Client: A phenylalanine on a helix sits amid this site on the DUF2622 domain-containing protein of Salmonella enterica.

The target is: MAKYIVRVELHGADDPEPYEVLHKFMLKYGFLKSLPVDGGDYPLPTAEYYIEHDSFDEISFYAHSSASVATAGIRMGFEILFSELKSVTLETTPPSPPQTIRC

The starting nanobody is: QVQLQESGGGLVQAGGSLRLSCAASGRIFSNYLMGWFRQAPGTEREFVAAIRVSSGNTYYADSVKGRFTISIDKAKNTVYLQMNSLKPEDTAVYYCAALHITSSGRSSLYWGQGTQVTVSS

Predicted starting complex, target first:
Amino acid sequence: MAKYIVRVELHGADDPEPYEVLHKFMLKYGFLKSLPVDGGDYPLPTAEYYIEHDSFDEISFYAHSSASVATAGIRMGFEILFSELKSVTLETTPPSPPQTIRC
Amino acid sequence: QVQLQESGGGLVQAGGSLRLSCAASGRIFSNYLMGWFRQAPGTEREFVAAIRVSSGNTYYADSVKGRFTISIDKAKNTVYLQMNSLKPEDTAVYYCAALHITSSGRSSLYWGQGTQVTVSS
Repeated sequence: MAKYIVRVELHGADDPEPYEVLHKFMLKYGFLKSLPVDGGDYPLPTAEYYIEHDSFDEISFYAHSSASVATAGIRMGFEILFSELKSVTLETTPPSPPQTIRC
Repeated sequence: QVQLQESGGGLVQAGGSLRLSCAASGRIFSNYLMGWFRQAPGTEREFVAAIRVSSGNTYYADSVKGRFTISIDKAKNTVYLQMNSLKPEDTAVYYCAALHITSSGRSSLYWGQGTQVTVSS
């Protein structure tokens, strides 16, 4: 399985409802709002998601359809960035030794 | 740039079969993903199946694995969804979708108008 961070930006959203719809659909498709690392889960910034999946093709459809539904009926666009992870280092408060997630 | 027209929907008895077609009016390039989503009244649109045009690799939601088959006829610019062993919970509007992501990361998602599938018990 490959590991991904997916960032979604909804353009023209004046209130939180489109992002709440986005979050609902992304979670339905197995995207997480936290990064699971050894010893815990670390929350990601708003509208960033984590997923482990064996098919980029499937997660592409999942994210694009979720953003499309979240913006339906309003005239706004969206942008999606997919980043495949090779490693991740986290720094926490209070500071901890860096941790790395291998891809 | 691509327009999608679904056909083949209708009313069918549980346990029956239907084949949906999705004709594309524009060019389908090898790097397209073609797929099907569905939406029942009072529910959210959900992924059903997809095919990568270049490789022919297919993908299915767990709820339809072993019952539904997606295929493509490149010469006709048409994607098919063969639906066997239909259940009442398969009742939905079925949407064809085309996703194009370029090497620069730009994306375009195209939807068809939908075709109604109704499975009676």

Consultant: That is the target's Phe61, numbering sequentially along each chain. Every structure and outcome here is computed, and none is confirmed by experiment.

Client: Take F29S with L33F, in the binder's CDR1. Phe29 has no lasting contact, while Leu33 lies against target Asp57 and Phe61. What happens to binding?

Consultant: It is predicted to weaken. The mutant has no reliable placement, so contacts cannot show which substitution is responsible. The starting design remains our baseline, the best so far.

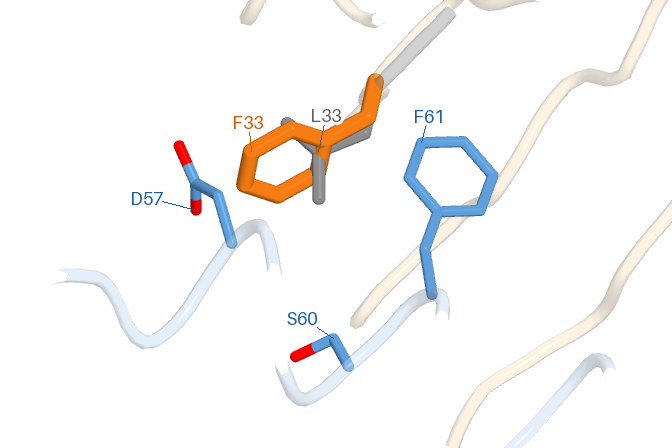
L33F overlaid on the baseline pose by target Asp57, Ser60 and Phe61, with the old side chain gray, the new orange and target residues blue. Only one of the repeated predictions is pictured each time, with dashes for its possible hydrogen bonds; the description keeps to bonds found in a majority of the models.

Client: Is L33I, I101H and S108R a better binder? Leu33 meets target Asp57 and Phe61; in CDR3, Ile101 meets target His64 and Ser108 has no regular partner.

Consultant: No, it is predicted to be poorer. Ile33 keeps the same partners, His101 turns to target Phe56, and Arg108 stays free. Binder Glu44 also loses its packing against target Lys24, but other packing is gained, leaving the cause unclear.

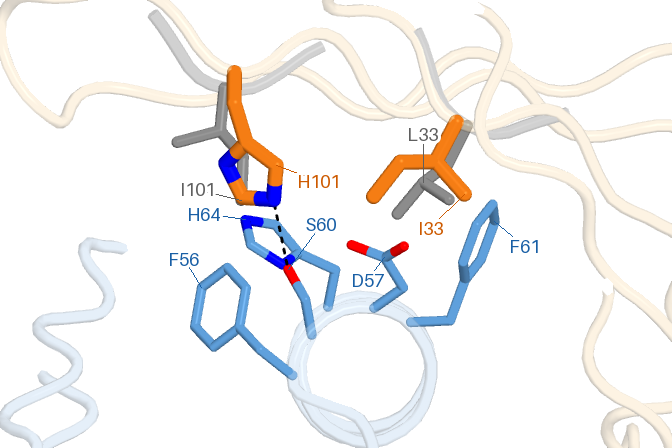
L33I and I101H with target Phe56, Asp57, Phe61 and His64.

Client: Is L33F with Y59E neutral? Leu33 touches target Asp57 and Phe61. Tyr59, in CDR2, covers target Ser55, Asp57 and Glu58 and hydrogen-bonds to Asp57.

Consultant: No, it is predicted to be very detrimental, with no dependable pose. A glutamate beside two acidic target residues plausibly brings repulsion, though Phe33 may contribute.

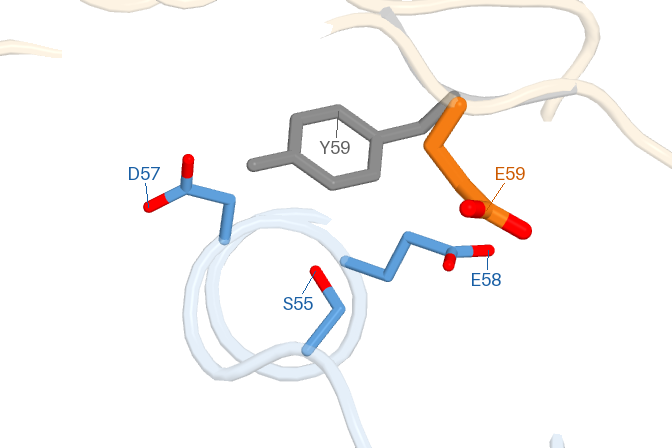
Y59E overlaid on the baseline pose by target Ser55, Asp57 and Glu58.

Client: Does A50M with Y59N impair binding? CDR2's Ala50 rests on target Phe61, and Tyr59 on that acidic patch.

Consultant: Yes, the prediction is impaired binding. Met50 reaches target Asp57, Glu58 and Phe61. Asn59 hydrogen-bonds to target Ser55 and touches Glu58 but leaves Asp57, so the new contacts may not repay the loss of tyrosine's ring and hydroxyl.

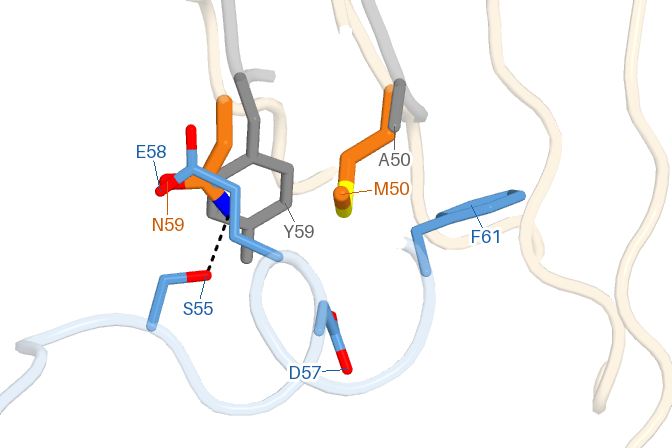
Y59N and A50M with target Ser55, Asp57, Glu58 and Phe61.

Client: Is L33M with A97Y stronger or weaker? Both Leu33 and CDR3's Ala97 touch target Phe61.

Consultant: Much weaker, as modelled, and no convincing complex emerges. Tyrosine may overfill a space that suits alanine's methyl group, although its effect is not separated from methionine's.

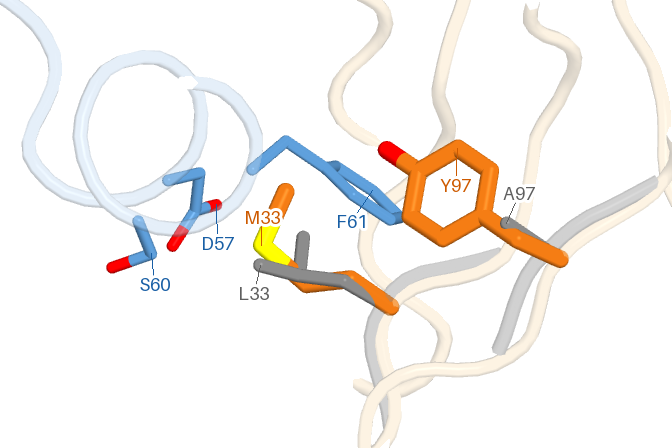
L33M and A97Y overlaid on the baseline pose by target Asp57, Ser60 and Phe61.

Client: What follows from A97P with L109P? Ala97 meets target Phe61, and Leu109, also in CDR3, meets target His64 and Ser65.

Consultant: Predicted binding falls sharply, and the placement is uncertain. Proline restricts the backbone and lacks an amide hydrogen, so either substitution could distort the base of the loop.

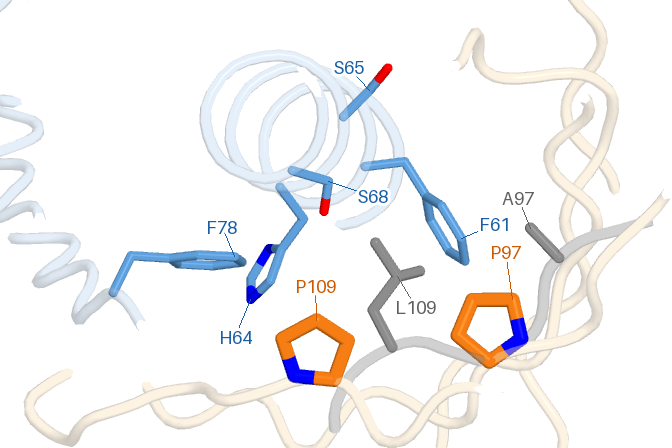
L109P and A97P with target Phe61, His64 and Ser65.

Client: Does L33I with L109F make a better binder? Leu33 sits against target Asp57 and Phe61, Leu109 against target His64 and Ser65.

Consultant: Yes, it is predicted to be better, and becomes the baseline. Ile33 retains its partners, while Phe109 adds target Phe61 and Ser68 to its own. Binder Arg52 gains packing against target Asp57, though binder Arg45 loses a backbone hydrogen bond to target Tyr29. The broad ring probably covers the helix more fully, but the gain belongs to the pair.

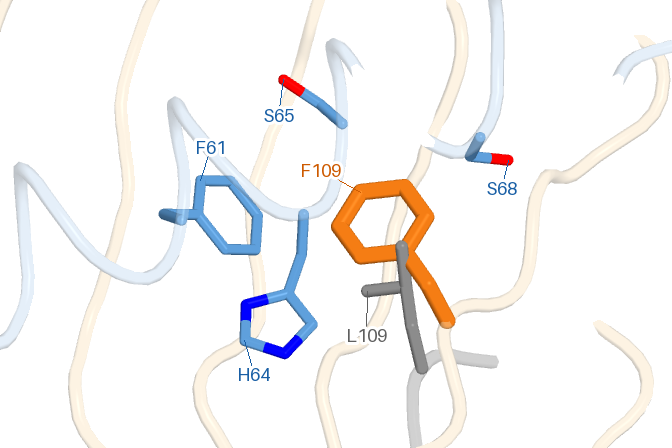
L109F with target Phe61, His64, Ser65 and Ser68.

Client: Is adding Y32W, H100F and I101H neutral? CDR1's Tyr32 and CDR3's His100 lack stable contacts, and Ile101 now only grazes target Ser60 and His64.

Consultant: No, it is computed to be beneficial, and all three join the baseline. None of the new residues consistently touches the target, so contacts do not explain the gain. An effect on loop shape is one possibility.

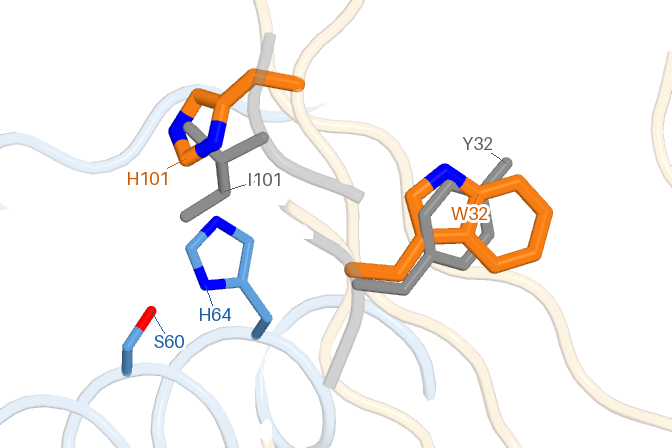
I101H and Y32W with target Ser60 and His64.

Client: Is binding impaired by A50Y with S107Y? Ala50 touches target Phe61, while CDR3's Ser107 lies against target His64 and hydrogen-bonds to it.

Consultant: Yes, severely, in the prediction, which finds no trustworthy arrangement. Both small residues become large rings, which could crowd the helix and remove serine's hydrogen bond.

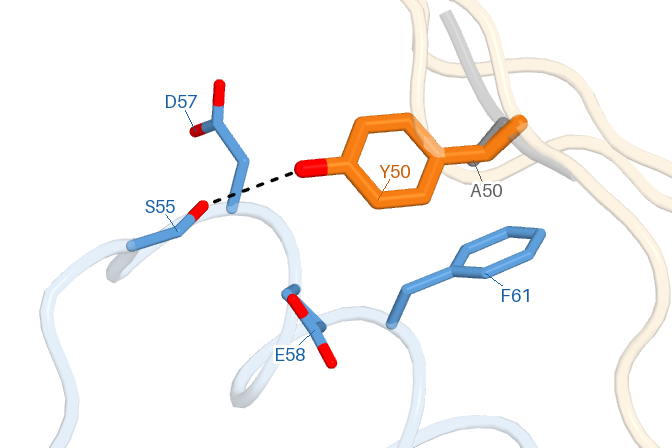
A50Y with target Ser55, Asp57, Glu58 and Phe61.

Client: Is A97Y with R106S stronger or weaker? Ala97 now only brushes target Phe61, as CDR3's Arg106 does target Glu79.

Consultant: The expectation is far weaker binding, without a settled pose. Both mutants carrying Tyr97 fare badly, suggesting limited room there, though losing a positive charge near a target glutamate could also matter.

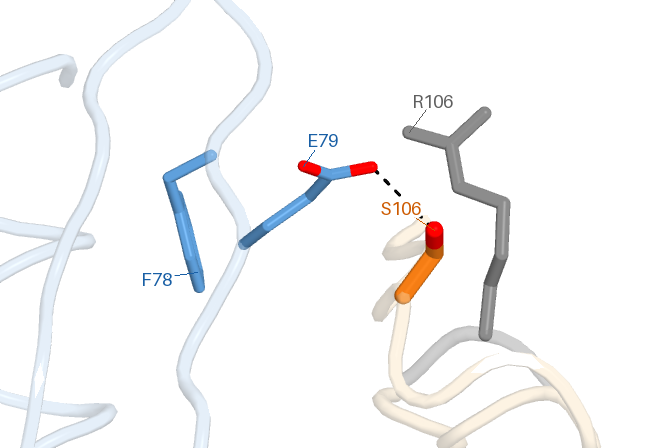
R106S with target Phe78 and Glu79.

Client: What does Y59D with R106F do? Tyr59 spans target Ser55, Asp57 and Glu58, and Arg106 skims target Glu79.

Consultant: Modelled binding becomes much weaker, with no reliable contacts to inspect. Adding an acid and removing an arginine both make the binder more negative, which probably suits this acidic surface poorly.

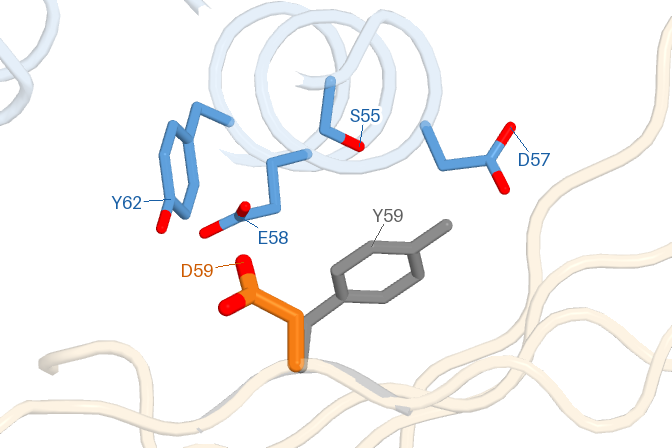
Y59D overlaid on the baseline pose by target Ser55, Asp57 and Glu58.

Client: Is R52Y, L99I and S107T an improvement? CDR2's Arg52 forms a salt bridge with target Asp57, CDR3's Leu99 contacts target Ser60, Phe61 and His64, and binder Ser107 bonds to that histidine.

Consultant: No, it is predicted to bind far more poorly, and cannot be placed with confidence. Tyrosine cannot supply the salt bridge, while isoleucine and threonine branch near the backbone and may fit awkwardly here.

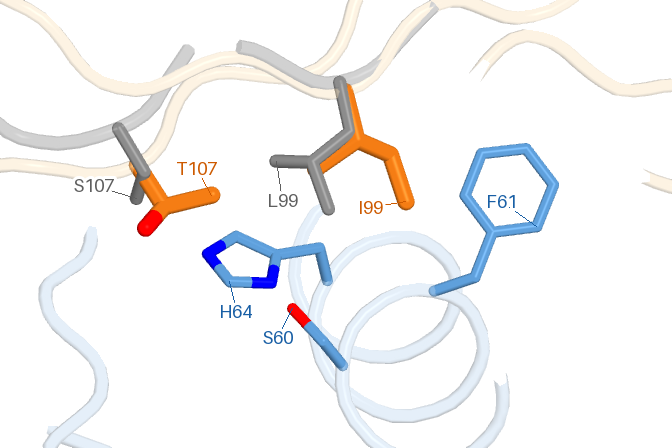
L99I and S107T overlaid on the baseline pose by target Ser60, Phe61 and His64.

Client: Are I33V, A97S and F109K neutral together? Ile33 touches target Asp57 and Phe61, Ala97 grazes that ring, and Phe109 covers target Phe61, His64, Ser65 and Ser68.

Consultant: No, they are predicted to be highly detrimental, leaving the pose unresolved. A shorter side chain, a hydroxyl and a charge would all erode the nonpolar surroundings of target Phe61.

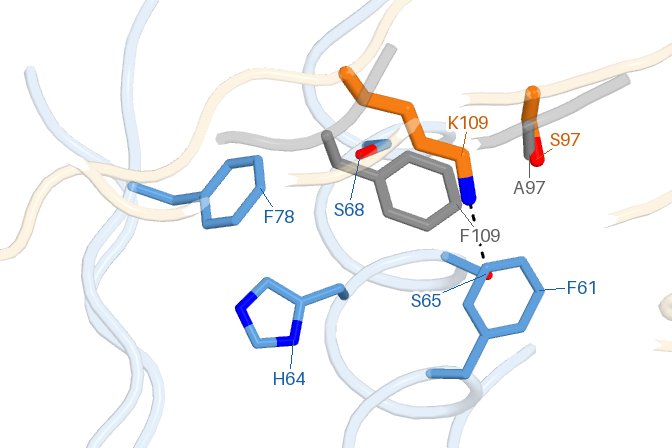
F109K and A97S with target Phe61, His64, Ser65 and Ser68.

Client: Do G35Y, Y59A and F109Y impair binding? CDR1's Gly35 scarcely reaches target Phe61, Tyr59 covers the acidic patch, and Phe109 lies along the target helix.

Consultant: Yes, predicted binding suffers greatly, and the binder shifts. Tyr35 hydrogen-bonds to the backbone of target Phe61 and touches target Ser65. Ala59 meets target Phe61, and Tyr109 sits on target Ser68 and Phe78. Binder Glu46 gains a salt bridge to target Lys28, but binder Phe37 leaves target Phe61. Bulk replacing glycine may help displace the binder, so fresh contacts need not mean a better fit.

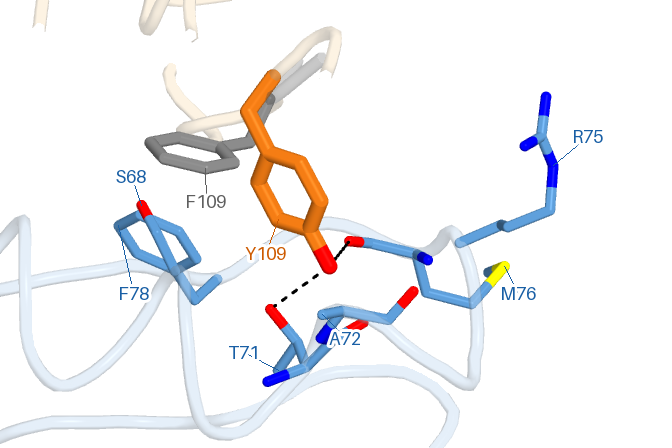
F109Y near target Ser68 and Phe78, with the baseline binder overlaid on the mutant's pose.

Client: Is M34S, Y59N and F109V stronger or weaker? CDR1's Met34 has only a glancing contact with target Phe61; Tyr59 and Phe109 cover the acidic patch and helix.

Consultant: Far weaker by prediction, with no clear binding position. Two aromatic surfaces disappear, and since residue 34 usually points into a nanobody's core, serine might also loosen the fold.

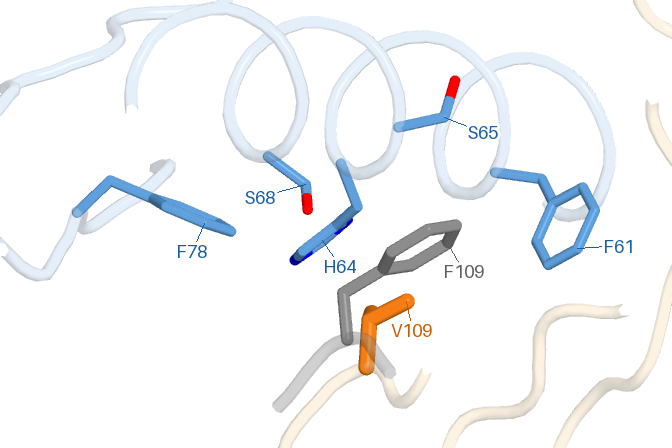
F109V overlaid on the baseline pose by target Phe61, His64, Ser65 and Ser68.

Client: What is the consequence of I33V, L99D and F109L? All three baseline residues touch target Phe61, and the latter two also reach target His64.

Consultant: Computed binding drops steeply, and no credible pose remains. Leu109 is accommodated in the starting design, so burying a charge at 99 is the likelier problem, though it is not isolated.

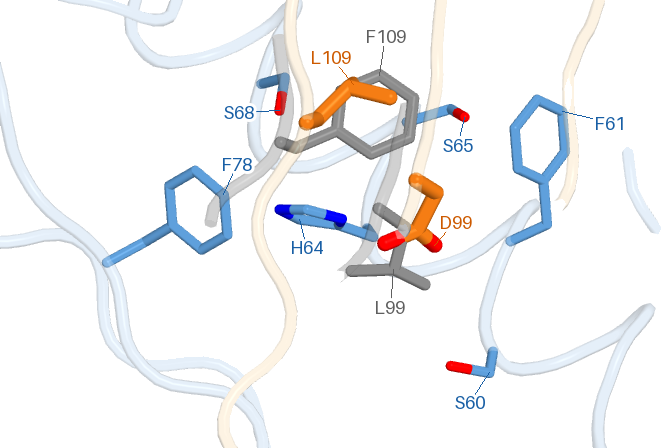
F109L and L99D with target Ser60, Phe61, His64 and Ser65.

Client: Does I33G, Y59A and L99F give a better binder? Ile33 and Leu99 flank target Phe61, and Tyr59 hydrogen-bonds to target Asp57.

Consultant: No, a much poorer one is predicted, with doubtful placement. Glycine and alanine strip away packing surface, which a larger ring at 99 apparently cannot replace.

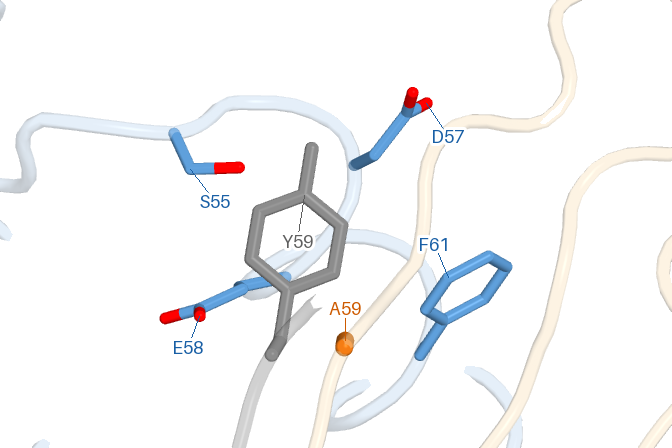
Y59A with target Ser55, Asp57, Glu58 and Phe61.

Client: Is the G35V, A50L and L99H mutant neutral? Gly35 lightly touches target Phe61, while Ala50 and Leu99 rest against it.

Consultant: No, it is predicted to be strongly detrimental, and its geometry is uncertain. Valine and leucine may take up room the target's ring needs, while histidine makes its surroundings more polar.

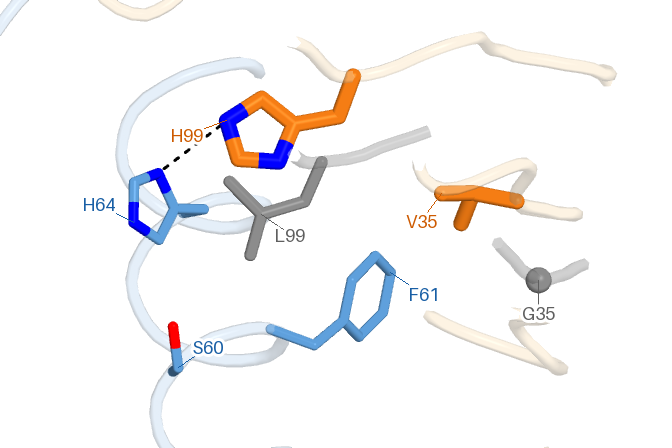
L99H and G35V with target Ser60, Phe61 and His64.

Client: Is I33F with R52G stronger or weaker? Ile33 contacts target Asp57 and Phe61, and Arg52 pairs with that aspartate's charge.

Consultant: Much weaker, according to the prediction. Phe33 touches target Asp57, Glu58 and Phe61, but Gly52 has no lasting partner. Binder Tyr59 also leaves target Asp57 and hydrogen-bonds to target Ser55. Losing both polar links to the aspartate is a plausible cause.

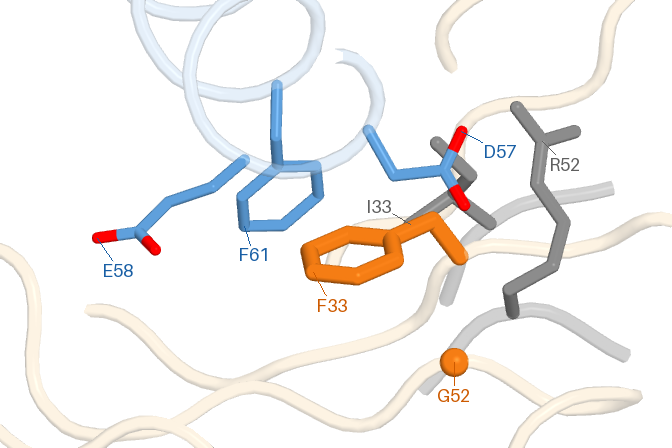
I33F and R52G with target Asp57, Glu58 and Phe61.

Client: Which design comes out best overall?

Consultant: The one carrying Y32W, L33I, H100F, I101H and L109F. It is predicted to bind far better than the start, with moderate confidence in the modelled interface.

Its sequence is: QVQLQESGGGLVQAGGSLRLSCAASGRIFSNWIMGWFRQAPGTEREFVAAIRVSSGNTYYADSVKGRFTISIDKAKNTVYLQMNSLKPEDTAVYYCAALFHTSSGRSSFYWGQGTQVTVSS

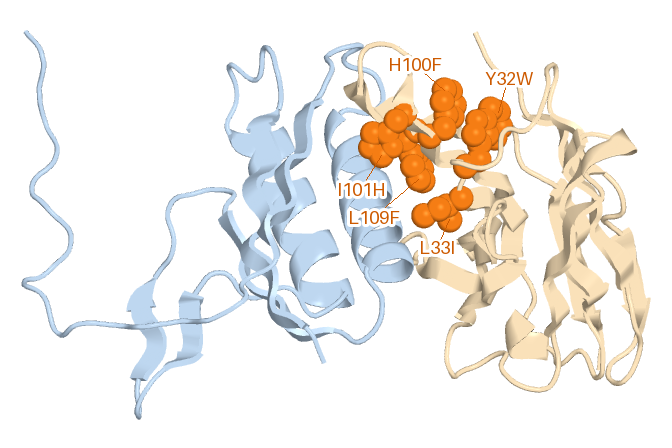
The final complex, with the target pale blue, the binder pale orange and side chains that differ from the start as orange spheres.

Client: What does this target want from a binder?

Consultant: The predictions favor a nonpolar cradle for target Phe61, built from binder Ile33, Phe37, Phe47, Ala50, Leu99 and Phe109, with small residues at 35, 50 and 97. Around it, they favor positive Arg52 and aromatic Tyr59 facing target Asp57, and a small hydrogen-bonding Ser107 facing target His64. Binder Trp32, Phe100 and His101 help as a group, for no evident reason.

The framework contributes too, although no mutant varies these contacts: Glu44 forms a salt bridge with target Lys24, Arg45 and Phe47 make backbone hydrogen bonds with target Lys28 and Tyr29, and Trp111 hydrogen-bonds to target Ser68.

Because substitutions come in combinations, each positional preference is an inference. On that footing, the predictions favor avoiding acids or shorter side chains at binder position 59, loss of Arg52, proline at the base of CDR3, charges at 99 or 109, and extra bulk at 35, 50 or 97.